Biochemist: The target is a resolvase helix-turn-helix domain-containing protein from Flavobacteriaceae, possibly just one domain of it, and the binder is a 63-residue minibinder.

Target: MYRYHPEIEGLKVNENGTEVIYLGEPLTIKELDRKTRPSDLKYVYLKGNIQSVAKLVCECWHGMPDNPRWCATRKVKANGFHFENLYWAPRGTNPEMGTQKVKRSKLSKLSSQDVKDIQERLTAGHTFKAIANDYGTSDMTISRIKKRLQRD

Starting binder: DAREEFEDEFLEFVDKYMGLDFLKRYRIYREPGSDRFMAIFTVLNEDGEDEYYLLMFDDDDDQ

This is the structural model for those sequences.
């Protein structure tokens, strides 16, 4: 059984997110199946953007969330993405197990003008180090970013 | 390949620290003549506005 998405025309998803159909064509469901990083993330590309399967099942079968920052949340993690196992809840609160072999990362917040400037520099062949040095002056810790992107 | 590996690490980073549901768009760039990559991406913030980020991973040789 399928239900159509309330806002995305032509998109429907079955009860457990094993089939995502857009304009009559099934989308390939991808997952991060890396042996060094356990993952249960499933997603599709929809109009060039990534969409979580859990989110799409929740949106099709439960409707849009009252708060746009709520996440599709599993009642029992092992039971997968059936709509009866999913509900809208505030973004997760206890940290999951951290990444065990994470390379150090450099994350920089940009303005919209910075994005345009960087894209021009990349086209011009500027090095990543030069770009990172010029735009890496905005320090923000990963925990601060997580709090900033989450509410409730 | 190296691009696919970077993309997987990028998506894992975003899902872990930001939530993949809030990733709106991204683009991955490769430095010419190397296997170094960066991602420029847009996420939805706590106020419902777009935020723009650049992500790189440090080279292991720089440790």
């Amino acid at each position: 059984m399928y239900r159509y998405h309330p806002e995305i025309e032509g998109l429907k998803v079955n009860e457990n997110g094993t089939e995502v159909i857009y304009l009559g064509e099934p989308l390939t469901i991808k997952e991060l199946d890396r042996k060094t990083r356990p993952s249960d993330l499933k997603y599709v590309y929809l109009k060039g953007n990534i969409q979580s399967v859990a989110k799409l099942v929740c949106e099709c079968w439960h409707g849009m969330p009252d708060n746009p920052r709520w996440c599709a949340t599993r009642k029992v993690k092992a039971n997968g993405f059936h709509f009866e196992n999913l509900y809208w809840a505030p973004r997760g609160t206890n940290p999951e197990m951290g990444t065990q072999k994470v390379k150090r990362s450099k994350l920089s917040k940009l303005s919209s003008q910075d994005v345009k400037d960087i894209q021009e520099r990349l086209t011009a062949g500027h090095t990543f180090k030069a770009i990172a040095n010029d735009y890496g002056t905005s320090d923000m810790t990963i925990s601060r970013i997580k709090k900033r992107l989450q509410r409730d | 390949d190296a691009r696919e590996e970077f993309e997987d690490e990028f998506l894992e980073f975003v899902d872990k620290y930001m939530g993949l549901d809030f990733l709106k768009r991204y683009r991955i760039y490769r430095e010419p003549g190397s296997d170094r990559f960066m991602a420029i991406f847009t996420v939805l913030n706590e106020d419902g506005e777009d935020e723009y980020y650049l992500l790189m991973f440090d080279d292991d040789d720089d440790q």

Where do they meet?

Structural biologist: The binder's third strand pairs with the target backbone from R104 to L110. Its sheet also meets the target helices bearing I118, L122 and F128, while its helix and following loop reach target L32, L41 and I50. All structures here are computed, as is the judgment of whether a change strengthens, weakens or maintains binding.

Biochemist: What happens in the first step, M18V+L55E?

Structural biologist: M18, in the binder's helix, rests against target L107, I145 and L149, and L55, in the third strand, also meets L107. The pair is predicted to impair binding severely, so the starting design stays. No reliable pose emerges. A shorter side chain and a new charge may both suit this hydrophobic patch poorly.

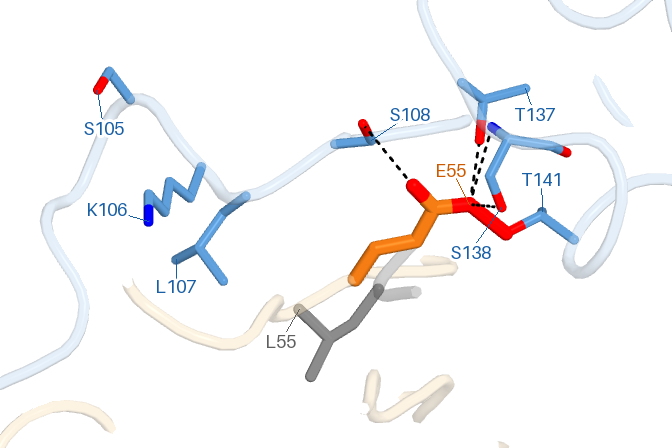
L55E near target K106, L107 and S108, with the old side chain gray, the new one orange and target residues blue. The close-ups each come from a single predicted structure, whose polar contacts are dashed; some don't hold up in repeat predictions, and the text doesn't count them.

Biochemist: And E5Y+F22Q?

Structural biologist: Helix residue E5 only grazes target R34, while loop residue F22 lies against target R69, C71 and R91. Binding is predicted to be impaired, and both are dropped. The pose is uncertain, so losing the ring's packing is only a possible cause.

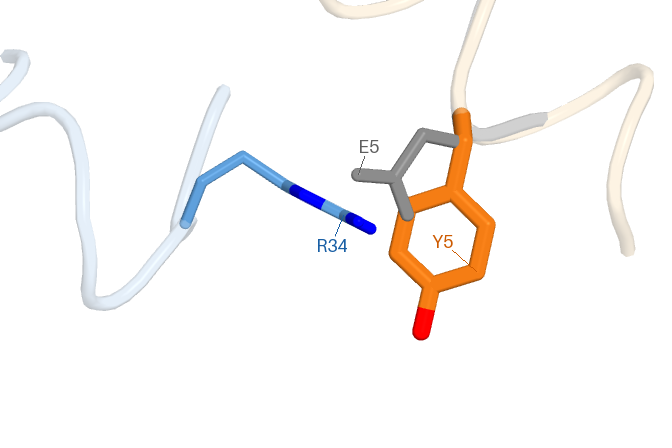
E5Y near target R34, with the variant laid onto the earlier design's pose.

Biochemist: What about D21E+E31K?

Structural biologist: Both are in binder loops. D21 touches target K55, and E31 hydrogen-bonds to the backbone of target F128. These changes are predicted to impair binding and are set aside. There is no dependable pose, though lysine could not accept a hydrogen bond as glutamate can.

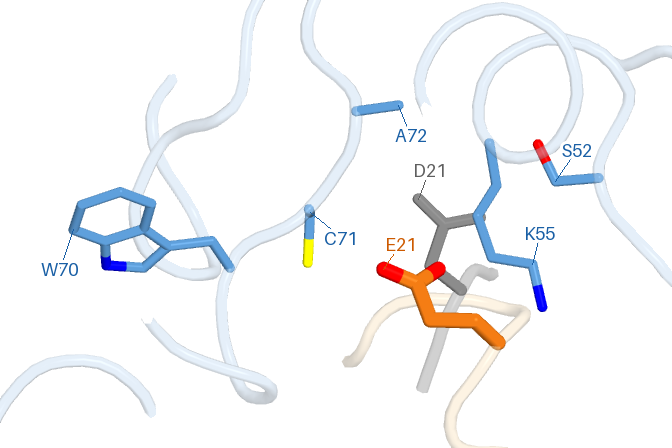
D21E near target S52, K55 and C71.

Biochemist: How does Y26L+M38I fare?

Structural biologist: Y26, in the first strand, hydrogen-bonds to target Y45 and touches I50. M38, in the second, meets target L122 and F128. Predicted binding is about the same, so neither is adopted. The hydrogen bond goes, but both replacements keep the hydrophobic contacts, which may matter more.

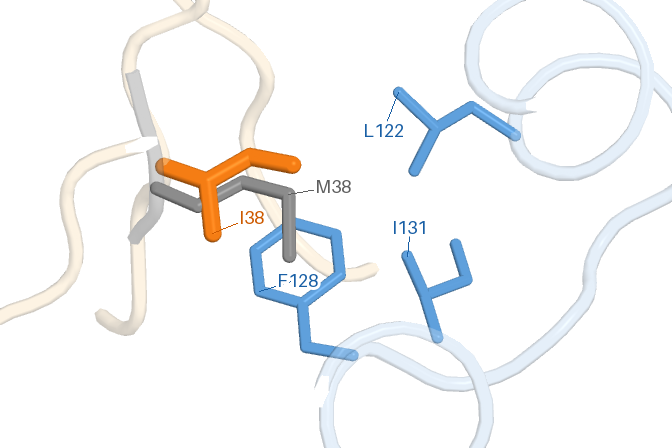
M38I near target L122, F128 and I131.

Biochemist: Next is E7S+R30G.

Structural biologist: E7 hydrogen-bonds from the helix to target Y45, and R30, in the first strand, brushes target F128. The prediction is impaired binding, so the starting design stands. The variant cannot be placed reliably. Serine may fall short of Y45, or glycine may loosen the strand.

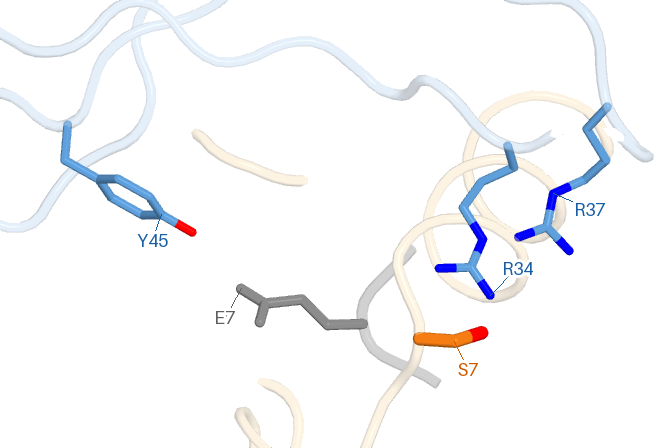
E7S near target R34, R37 and Y45, with the variant overlaid on the earlier pose.

Biochemist: What does M18L+R25L do?

Structural biologist: M18 sits against target L107, I145 and L149, while R25, in the first strand, hardly reaches target N49. This pair is predicted to impair binding and is discarded. With no trustworthy pose, I can only suggest that branched leucine fits less well than flexible methionine.

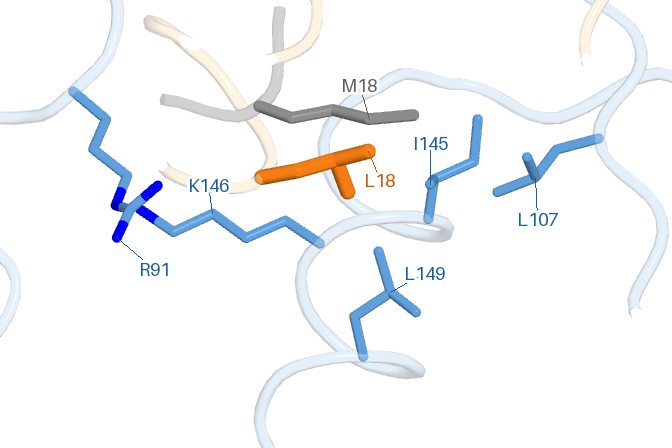
M18L near target L107, I145 and L149.

Biochemist: And E9A+F37Y?

Structural biologist: E9, in the helix, skims target K103, and F37, in the second strand, skims target F128. Binding is predicted to be essentially unchanged, and neither is kept. Alanine makes no steady contact and tyrosine remains marginal, so probably little is at stake.

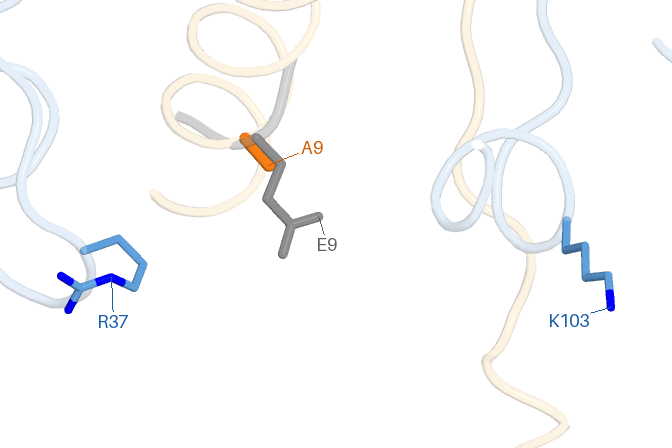
E9A near target R37 and K103.

Biochemist: Then comes L20F+L54M.

Structural biologist: Loop residue L20 touches target L41 and I50. L54, in the third strand, pairs with the backbone of target S108 and contacts L110. Together they are predicted to improve binding greatly, giving the best design so far. F20 lies against target L41, Y43 and S52, while M54 keeps its contacts and adds target I131. Nearby, binder D21 and K24 gain hydrogen bonds to the backbones of target A72 and I50. The new side chains probably fill their sites better, though the credit cannot be divided.

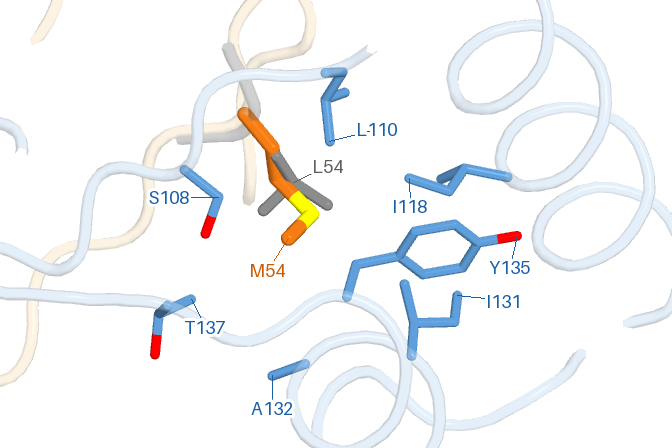
L54M near target S108, L110 and I131.

Biochemist: On that background, what about R30Q+Y52S?

Structural biologist: R30 still only brushes target F128. Y52, in the third strand, pairs with the backbone of target L110 and covers L110, S112 and V115. The changes are predicted to impair binding and are not retained. Q30 stays marginal, and S52 keeps the backbone pairing but loses the packing, the likelier cause.

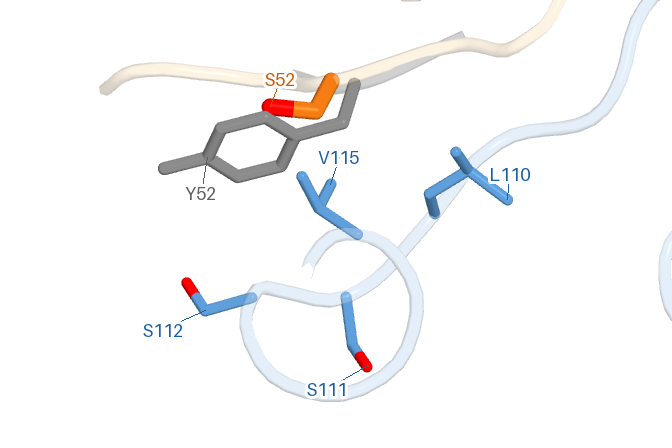
Y52S near target L110, S112 and V115.

Biochemist: How about M18K+M56Y?

Structural biologist: M18 now touches target L107 and I145. M56, in the third strand, pairs with the backbone of target K106 and meets F128. A large impairment of binding is predicted, so both methionines stay. The pose shifts, and K18 trades hydrophobic packing for a backbone hydrogen bond to target R91. Y56 adds target A132, but binder E31 and R36 lose interactions with F128. Charge at 18 or bulk at 56 could be responsible.

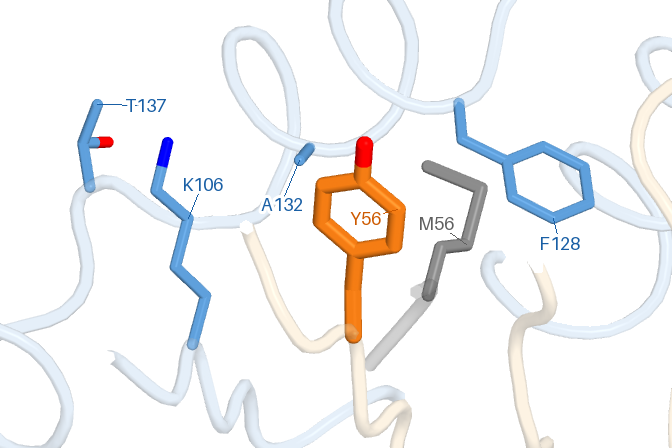
M56Y near target K106, F128 and A132.

Biochemist: What comes of L11F+I40L?

Structural biologist: L11, in the helix, contacts target L32, and I40, in the second strand, contacts target V115 and I118. The pair is predicted to improve binding, and both join the best design so far. F11 stays on L32, L40 meets I118 and Q119, and binder E12 gains a salt bridge with target R34. A closer hydrophobic fit is plausible, but neither change is tested alone.

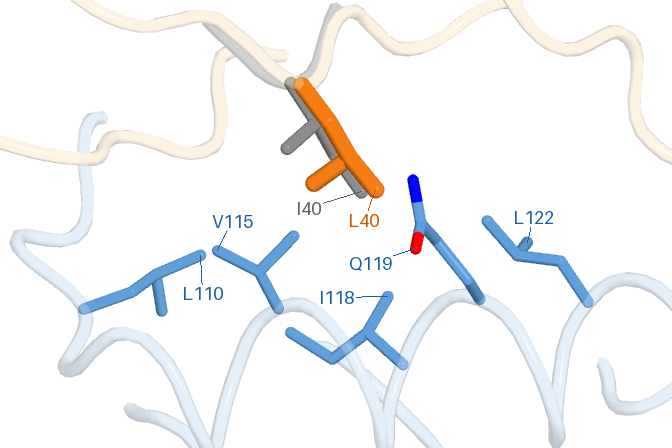
I40L near target V115, I118 and Q119.

Biochemist: And E9H+F22M?

Structural biologist: E9 now forms a salt bridge with target K103, and F22 rests on target R69, C71 and R91. Predicted binding holds roughly steady, and the design stays as it is. H9 touches K103 without the bridge, and M22 keeps only R69. Apparently neither the bridge nor the ring is essential.

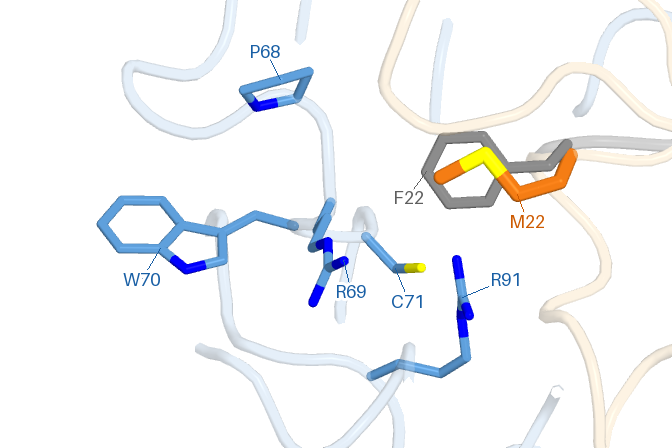
F22M near target R69, C71 and R91.

Biochemist: What about R25K+Y52R?

Structural biologist: R25 now hydrogen-bonds to target N49, and Y52 covers target L110, S112 and V115. Binding is predicted to be impaired, so neither carries forward. K25 has no steady contact, while R52 keeps tyrosine's partners and adds target S111. The lost hydrogen bond may matter, or this patch may prefer a ring to either serine or arginine.

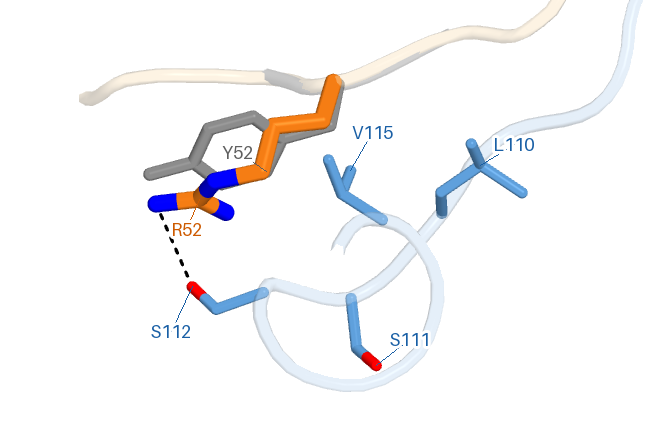
Y52R near target L110, S111, S112 and V115.

Biochemist: Next, F20L+M56F?

Structural biologist: F20 contacts target L41, Y43 and S52, and M56 now touches target F128 and A132. This step is predicted to impair binding sharply and is rejected. L20 retains only L41. F56 adds packing against target K106, but binder E9 and E12 lose their salt bridges. The smaller residue at 20 may underfill its site. Both rings tried at 56 also accompany large predicted losses, though neither is isolated.

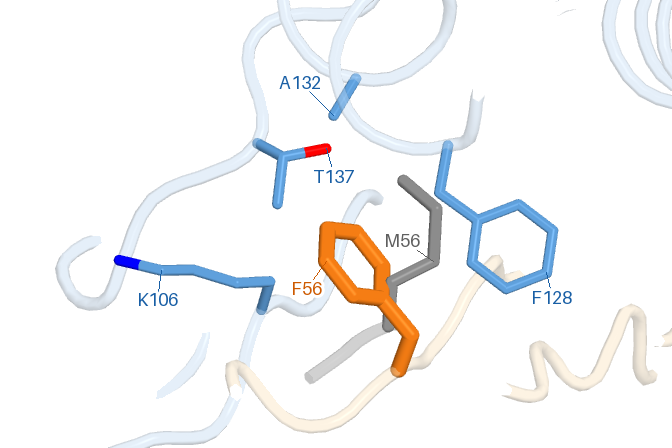
M56F near target K106, F128 and A132.

Biochemist: How does F13Y+Y53E turn out?

Structural biologist: F13, in the helix, meets target S105, L107 and I142, and Y53, in the third strand, lies on target L107 and K109. Predicted binding is heavily impaired, so both originals remain. The pose moves, Y13 meets L107 and I145, and E53 scarcely touches the target. Binder K16 also approaches target R148, a like charge. Added polarity around L107 probably disrupts the packing.

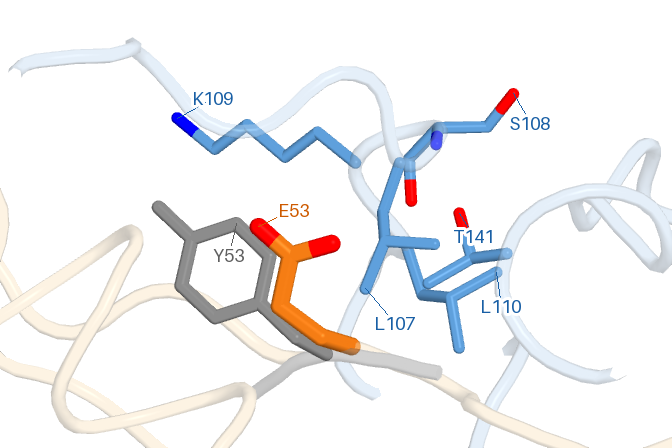
Y53E near target L107, S108 and K109.

Biochemist: And L23F+E51Q?

Structural biologist: Loop residue L23 touches target I50, and E51, in the third strand, forms a salt bridge with target K109. These changes are predicted to improve binding, and both are kept. F23 stays on I50. Q51 loses the bridge but still touches K109 and hydrogen-bonds to the backbone of target L110, while binder F11 gains target L41. The new bond or the larger ring may outweigh the lost charge pair.

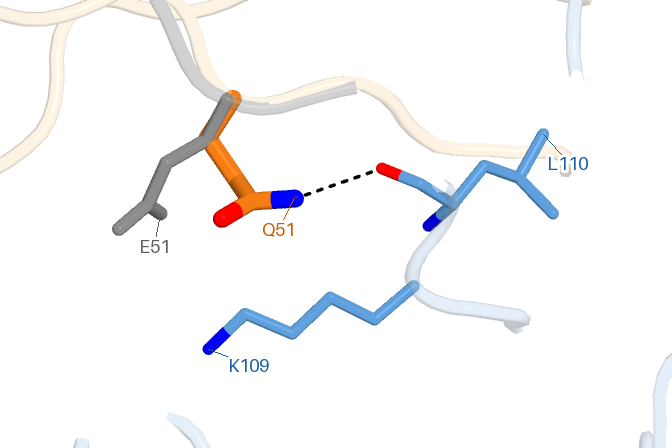
E51Q near target K109 and L110.

Biochemist: Which design is best overall?

Structural biologist: The one carrying L11F+L20F+L23F+I40L+E51Q+L54M. Its modelled interface is confident, and it is predicted to bind far better than the start.

Final binder: DAREEFEDEFFEFVDKYMGFDFFKRYRIYREPGSDRFMALFTVLNEDGEDQYYMLMFDDDDDQ

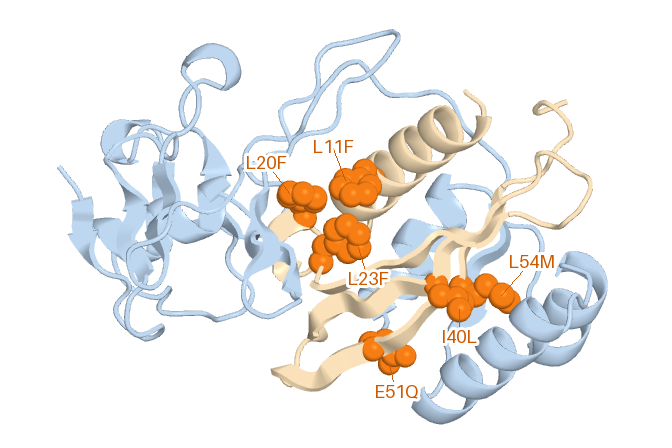
The final complex, with the target pale blue, the binder pale orange and side chains that differ from the start as orange spheres.

Biochemist: So what does this target want from a binder?

Structural biologist: The predictions favor a strand paired with target R104 to L110 through binder positions 52, 54, 56 and 58, flanked by hydrophobic packing. Around target L107, they favor keeping binder F13, M18, Y53 and L55. Toward the target helices, they favor tyrosine at 52, flexible methionines at 54 and 56, and leucine at 40. Phenylalanines at 11, 20 and 23 suit the target's L32, L41, Y43 and I50 surface, and glutamine at 51 can bond to the target backbone.

Since the changes come in pairs, individual preferences remain inferences. With that caution, the predictions argue against new charges around target L107, rings at binder 56, smaller side chains at 20 or 52, and replacing M18.